The target is chloroplastic adenylosuccinate synthetase from Pentapetalae: MLDIDFGTYPFVTSSSPSAGGICTGLGIAPRVLGDLVGVVKAYTTRVGSGPFPTENLGKEGDLLRLQGQEFGTTTGRPRRCGWLDIVALKYCCQINGFSSLNLTKLDVLSDFPAIQLGVAYKTSDGTPIKSFPGDLRLLEQVKVEYEVLPGWNSDISNVRSYSELPKAARQYVERIEELVGVPIHYIGVRPGRDALIYK

The starting binder is a nanobody: QVQLQESGGGLVQPGGSLRLSCAASGRSISDFNSSWFRQAPGKEREFVAVANVVNGRIFYADSVQGRFTVSRDDAKNTVYLQMNSLKPEDTAVYYCAILSSRSGGGLELYWGQGTQVTVSA

Backbone model:
Amino acid sequence: MLDIDFGTYPFVTSSSPSAGGICTGLGIAPRVLGDLVGVVKAYTTRVGSGPFPTENLGKEGDLLRLQGQEFGTTTGRPRRCGWLDIVALKYCCQINGFSSLNLTKLDVLSDFPAIQLGVAYKTSDGTPIKSFPGDLRLLEQVKVEYEVLPGWNSDISNVRSYSELPKAARQYVERIEELVGVPIHYIGVRPGRDALIYK
Amino acid sequence: QVQLQESGGGLVQPGGSLRLSCAASGRSISDFNSSWFRQAPGKEREFVAVANVVNGRIFYADSVQGRFTVSRDDAKNTVYLQMNSLKPEDTAVYYCAILSSRSGGGLELYWGQGTQVTVSA
């Protein structure tokens, strides 16, 4: 498996190779024959040294790692963490043919006053990049444009229905749906399958 | 280097209005996401509003939605927060912040000095 993230519990990573493992942390949940469901964290993580445009090497990335317990289960090595990369997620949805997404670990974002989405790429000179770059060297050099959304500053781990999520949390979920063009049907708010919210 | 100076705070009765200003110098506000945060005594700093430059979207915290409005005047290099229907819970020091790119992912906050808003009878 050239593009796998065995540390991403409870799901296995993408079923297909991608440019430098950009779909790392994206899993597949079986549902119905002919339908594919992507499993994605509410933020981005990566194992290994490939390109990670939304990687956050500052305090926000440290908090994601701590709150998400983003360490290798056998090695204890820290995973690379950053904001959710919509450009990469949309690409991964297209190449894998996902009909819907399960968004996991939304609770990890609960303590951020503001949350960011990587919504577009530019070249270093500021020229918009229209399609996802297949060239790893180009991907390593992109600049990310971010959209900033409000945080919810509340514990959501015991929420079990979508309408009971804080408005800011619902805004985050719905904005991802809008940007990616794929519905989100399940939302994870803590470890375990009994903590999924159906949307 | 960008410098931010908030003004317009003060004492106001519940139901009243205030308009906060955040004057920027050193760089144009049109280059950055403009945001407002606030901090009440004994609490952590919390998000109030952001105006996103990438797509023009404006987001508000739930607690202020429909009562507060962000605007800007590019000629004066100034961001505004119009606060209507003020409640005692809005009492805080209000901070303007610019969110600017950094190498290695995400936007970094650059803070102003803050301006006190007190809502009491």

Residues are numbered sequentially along each chain, not by an antibody scheme. The site centers on a target strand running from V144 to P150, where glutamates sit among hydrophobic side chains. Around it lie strand residues Q116 and V119, a loop bearing E55 to G58, and helical E60, K167 and R175. All structures and binding outcomes here come from computation, and none has been measured. Each trial makes substitutions in the incumbent, the best binder so far, and is judged against it.

What do V54R, N55D and L107F do together? In CDR2, V54 rests against target V119, E145 and E147, and N55 hydrogen-bonds to E147. In CDR3, L107 contacts target Q116 and Y146.

Predicted affinity falls sharply, with no reliable placement of the binder. D55 may repel target E147, but the three effects cannot be separated. The starting design remains the incumbent.

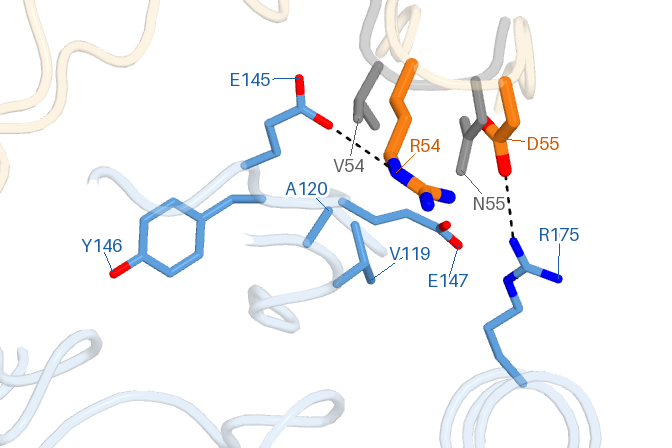
V54R and N55D near target V119, E145 and E147, with old side chains gray, new ones orange and target residues blue. In every panel, a dashed line is a polar contact in that particular model; only those that persist from model to model count as bonds in the text.

How does the binder take N52F, G105Y and G106S? N52 in CDR2 lies against target E147 and hydrogen-bonds to the V148 backbone. The CDR3 glycines make backbone hydrogen bonds, G105 to target E55 and G106 to Y146.

The trio is predicted to be very damaging and is dropped. No dependable pose emerges. Phenylalanine cannot supply asparagine's hydrogen bond, and larger residues may crowd the loop.

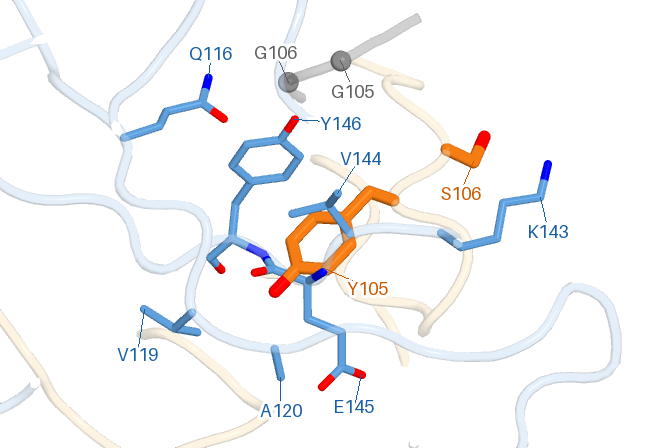
G105Y and G106S overlaid on the earlier pose, near target Q116, E145 and Y146.

What about V54Y alone, enlarging the valine that touches target V119, E145 and E147?

It is predicted to weaken binding and is not kept. Y54 keeps target V119 and E145 and trades E147 for A120, while binder S101 gains contacts with target V144 and Y146. These contacts do not explain the decline.

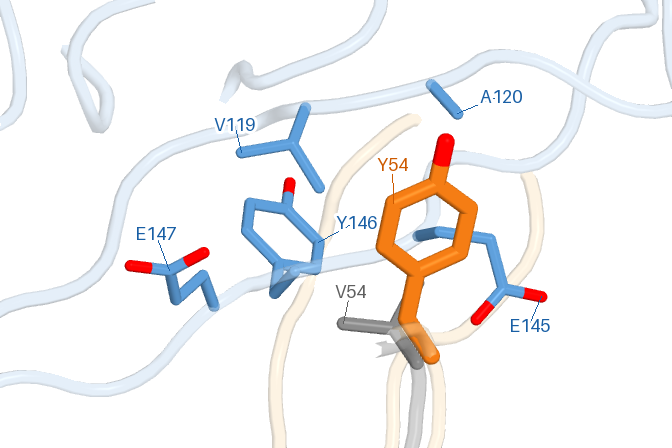
V54Y beside target V119, A120 and E145.

What follows from N55S with G105S, given that N55 hydrogen-bonds to target E147 and G105 to the target E55 backbone?

The pair is predicted to be tolerated, without gain, so the incumbent stays. S55 preserves the bond to E147, suggesting that a hydroxyl can replace the amide. S105 only grazes the target's E55 loop, and binder V54 loses target V119 and E147.

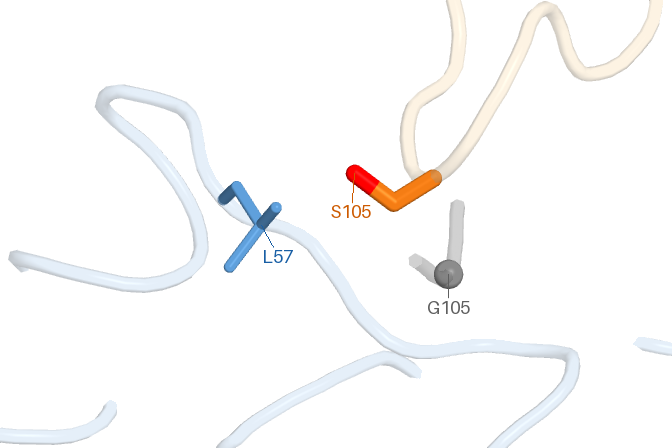
G105S near target L57, with the old binder overlaid on the new pose.

Does L107M matter, where leucine lies against target Q116 and Y146 and bonds to Q116 through its backbone?

Predicted affinity is about unchanged, and the incumbent holds. M107 merely brushes target N56 and Q116, so leucine's particular contacts seem dispensable.

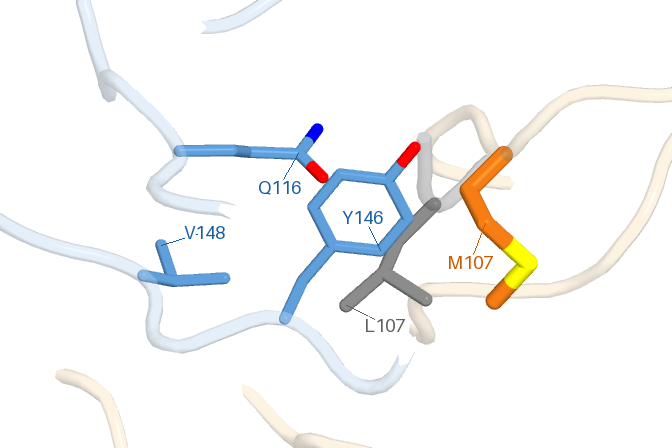
L107M with target Q116, Y146 and V148.

What happens with V50E, at a CDR2 valine that sits against target V148?

The substitution is computed to be strongly unfavorable and is discarded. The binder finds no convincing pose, probably because a carboxylate pressed against a hydrocarbon side chain gives up water and gains no partner.

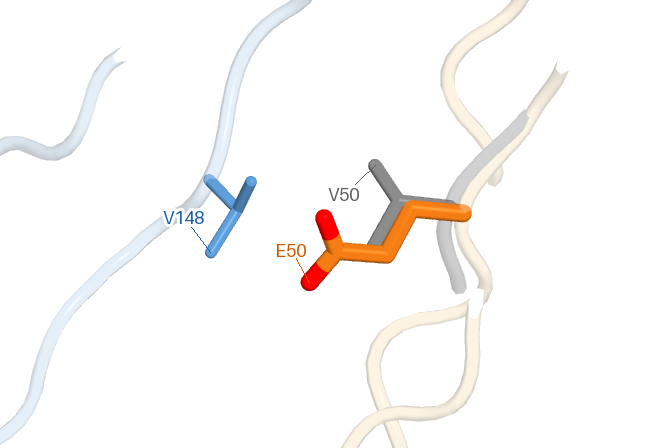
V50E overlaid on the earlier pose, facing target V148.

R57 in CDR2 leans on target R175, bringing two positive charges close. What does R57E do?

It comes out behind in the prediction, so R57 stays. E57 does form a salt bridge with R175, but it also touches target E147. It may simply exchange one repulsion for another: a charge has to suit all its neighbors.

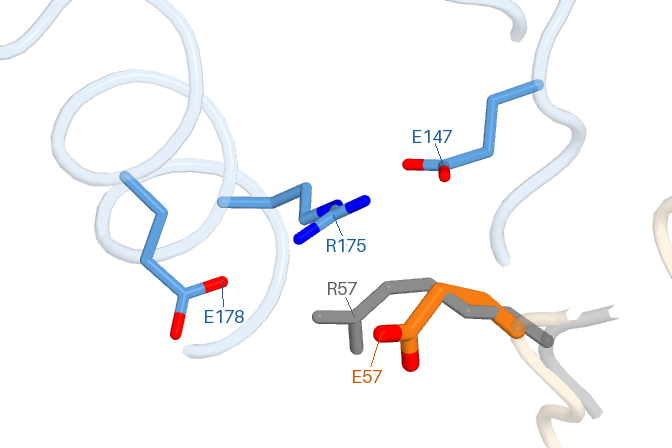
R57E among target E147, R175 and E178.

How do N52Y, R102K and L107Y fare? N52 bonds to the target V148 backbone, R102 in CDR3 hydrogen-bonds to target N56 and pairs with E60, and L107 meets target Q116 and Y146.

They are predicted to weaken binding greatly, leaving the pose uncertain, and are rejected. Both trials with an aromatic residue at binder position 52 fare badly, which hints at a need for something small and polar, though neither isolates it.

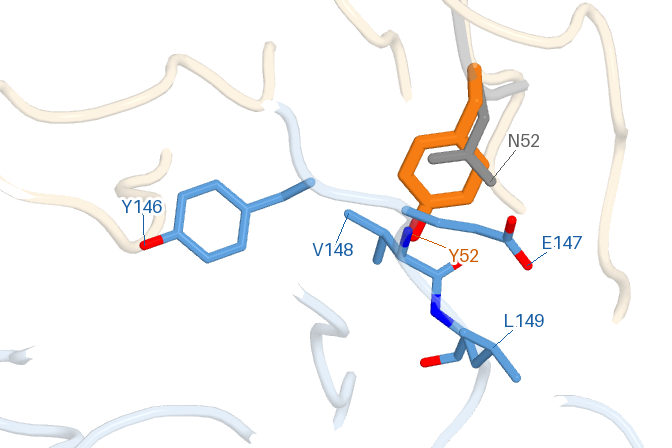
N52Y overlaid on the earlier pose, beside target E147 and V148.

What comes of F59R with G104D? F59 in CDR2 covers target E147, L149 and P150, while G104 in CDR3 skims target E55, N56 and L57.

Predicted affinity drops steeply, and the pair is set aside. No trustworthy complex is modelled. Arginine may cover the hydrophobic patch poorly, and aspartate may repel target E55.

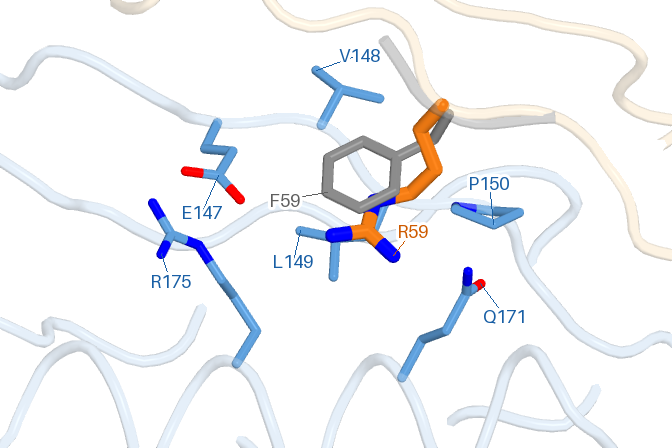
F59R overlaid on the earlier pose, near target E147, L149 and P150.

What is the effect of G104R, L107M and E108I, all in CDR3? G104 skims the target's E55 loop, L107 meets target Q116 and Y146, and E108 has no consistent partner.

The set is predicted to strengthen binding and becomes the incumbent. R104 hydrogen-bonds to the target E140 backbone, M107 rests on target Q116, and I108 stays free of the target. Binder R102 gains a salt bridge to target E145, and binder G105 a backbone bond to target Y146. A more positive loop plausibly suits this acidic surface, although no single substitution can be credited.

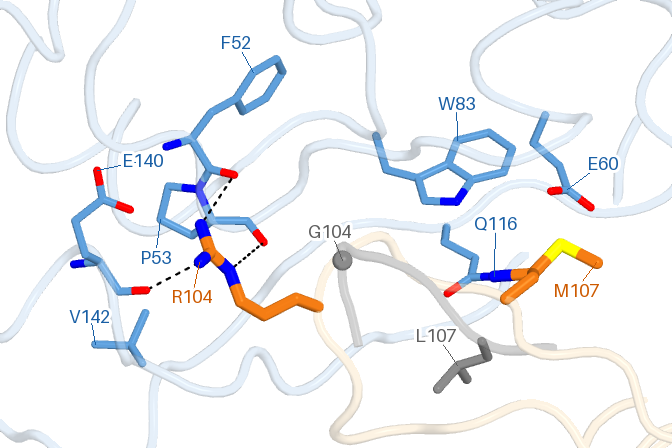
G104R and L107M with target E60, W83, Q116 and E140.

What about S103R with R104K? S103 lightly touches target V144 and Y146, and R104 bonds to the target E140 backbone.

The pair is computed to be unfavorable and is not adopted. Neither new side chain holds a lasting contact, and binder G105 loses its bond to target Y146. Extra positive charge alone is apparently not enough.

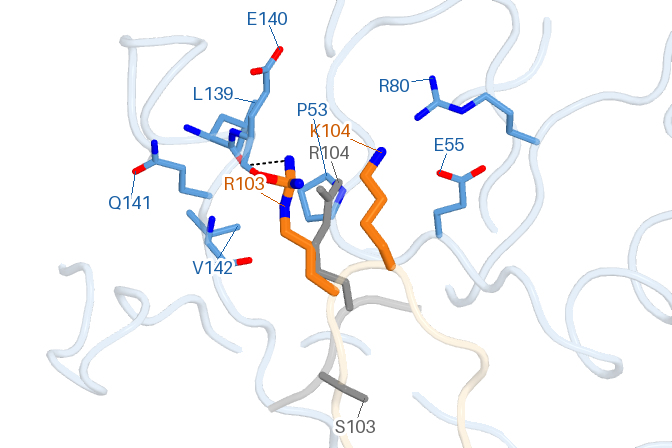
S103R and R104K near target E55, R80 and E140, with the old binder overlaid on the new pose.

How does G105Q play out, when this glycine's backbone bonds to target E55, N56 and Y146?

It is predicted to be advantageous and is carried forward. Q105 only brushes target L57 and G58. Binder R104 gains a salt bridge to target E55, while binder R102 loses target E145 and framework F37 loses target A114. The benefit may come from a rearranged loop more than from glutamine's own contacts.

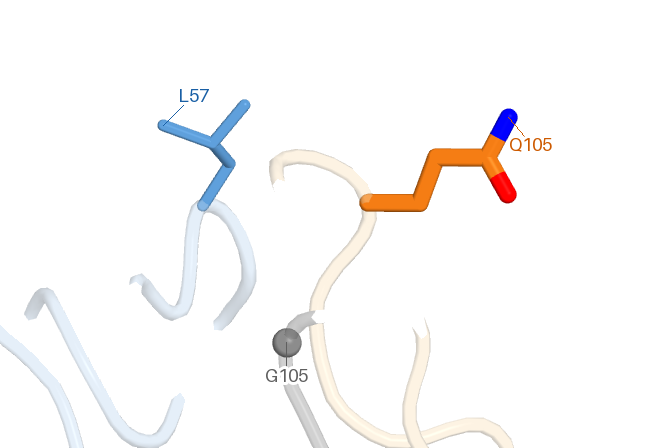
G105Q near target L57, with the old binder overlaid on the new pose.

What do F59L, R104I and Q105I bring? F59 covers target E147, L149 and P150, R104 pairs with target E55 close to R80, and Q105 brushes target L57 and G58.

The variant comes out far behind in the prediction and is dropped. L59 retains only target L149, and I104 forfeits the salt bridge. I105 settles against target L57 and binder F37 regains target A114, but these gains seem too small to offset the lost ring and charge.

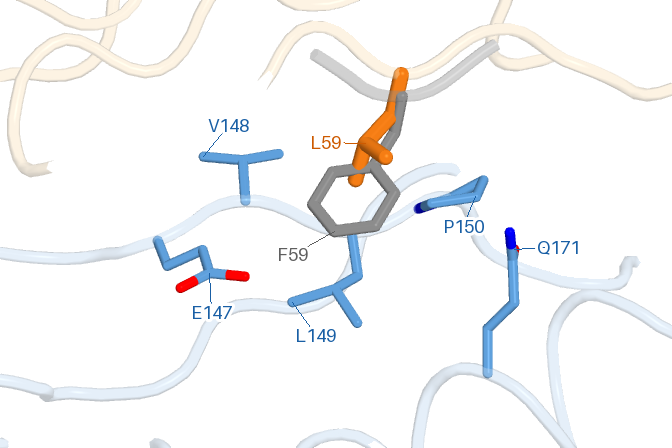
F59L with target E147, L149 and P150.

What results from V54F with N55S? V54 touches target V119, E145 and E147, and N55 hydrogen-bonds to E147.

Predicted affinity rises, making this the incumbent. F54 lies against target V119, A120 and E145, and S55 both bonds to E147 and nestles against it. Tyrosine reached the same partners as F54 yet fared worse. Its hydroxyl may be the difference, but so may the neighboring serine or the altered CDR3.

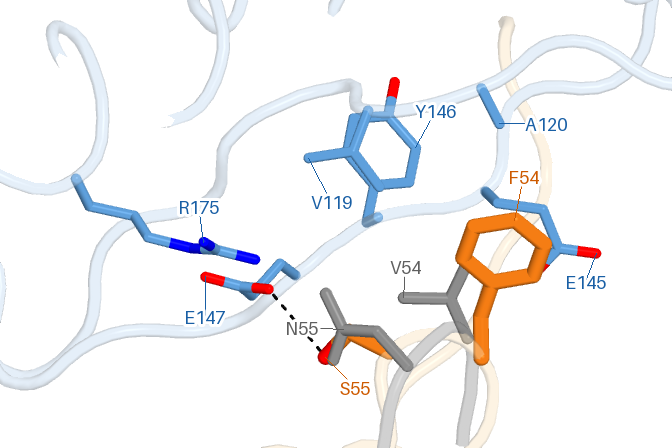
V54F and N55S beside target V119, A120, E145 and E147.

What does Q105R change, at a glutamine just touching target L57?

The substitution is computed to be neutral, and Q105 stays. R105 only grazes target L57 and G58, so its charge appears to find no partner.

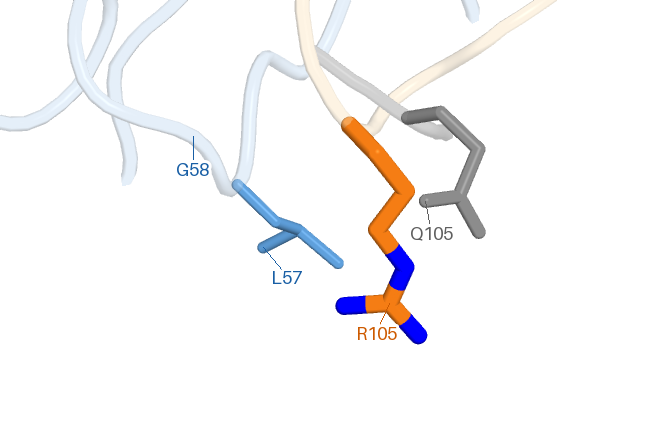
Q105R near target L57 and G58.

What happens when I108E restores the original glutamate, replacing an isoleucine with no regular target contact?

It is predicted to be severely damaging, so I108 is retained. E108 has no regular contact either, leaving the cause unclear. Long-range repulsion from the acidic site or a change in CDR3 shape could be responsible.

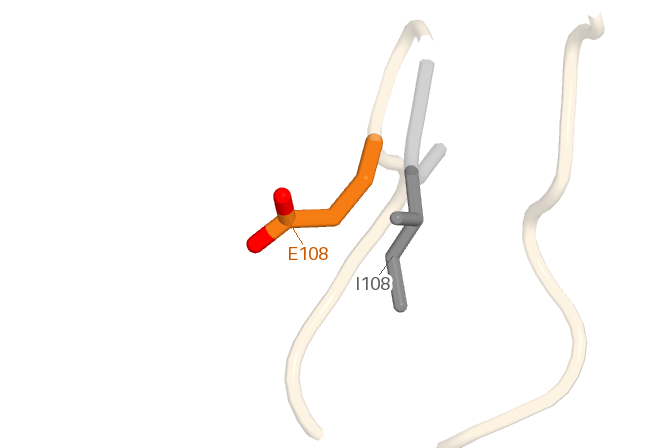
I108E, with no target residue close enough to be drawn.

How do N33D and R104G fare? N33 in CDR1 hydrogen-bonds to the target Y146 backbone and touches V148, while R104 now only skims target E55 and L57.

Together they are predicted to weaken binding markedly, and the incumbent stands. D33 loses the hydrogen bond and scarcely reaches Y146 and V148, while G104 skims the same residues as arginine did. The lost bond and the more negative charge may both contribute.

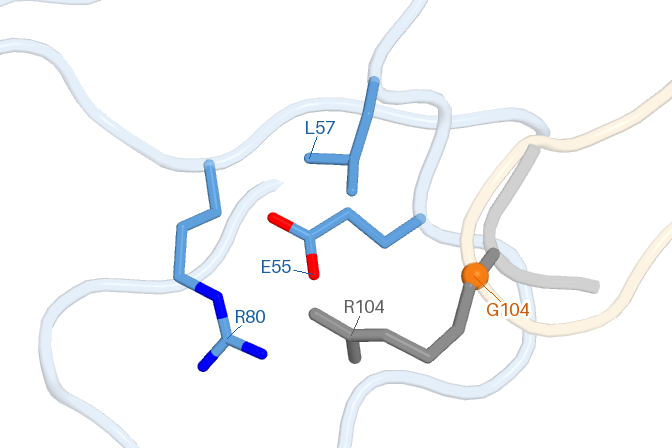
R104G near target E55, L57 and R80.

The best design carries V54F, N55S, G104R, G105Q, L107M and E108I. It has a confidently modelled interface and is predicted to bind far better than the start: QVQLQESGGGLVQPGGSLRLSCAASGRSISDFNSSWFRQAPGKEREFVAVANVFSGRIFYADSVQGRFTVSRDDAKNTVYLQMNSLKPEDTAVYYCAILSSRSRQGMILYWGQGTQVTVSA

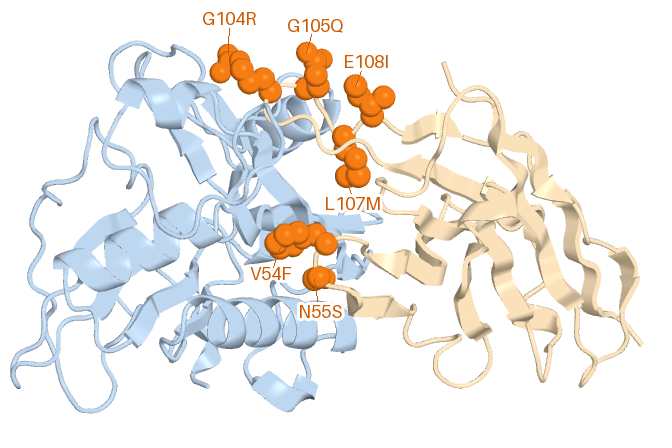
The final complex, with the target pale blue, the binder pale orange and side chains that differ from the start as orange spheres.

The predictions favor a binder that covers the target's V144 to P150 strand with hydrophobic side chains and meets its backbone with small polar ones. Binder V50 and L99 cover target V148, F47 and F59 cover P150, F37 meets P113, and F54 reaches V119 and A120. Binder N33 and N52 bond to the strand's backbone, and a neutral donor at 55, serine or asparagine, serves target E147. At the edges, binder D62 pairs with target K167, and M107 contacts target E60, W83 and Q116.

In CDR3, the predictions favor arginine at 104, glutamine or arginine at 105, and isoleucine over glutamate at 108, even though these make little direct contact. They argue against glutamate at binder positions 50, 57 and 108 and tyrosine at 54, each tested alone. Less certainly, since these changes came in groups, they also argue against aromatics at 52, aspartate at 33, 55 or 104, and giving up the ring at 59.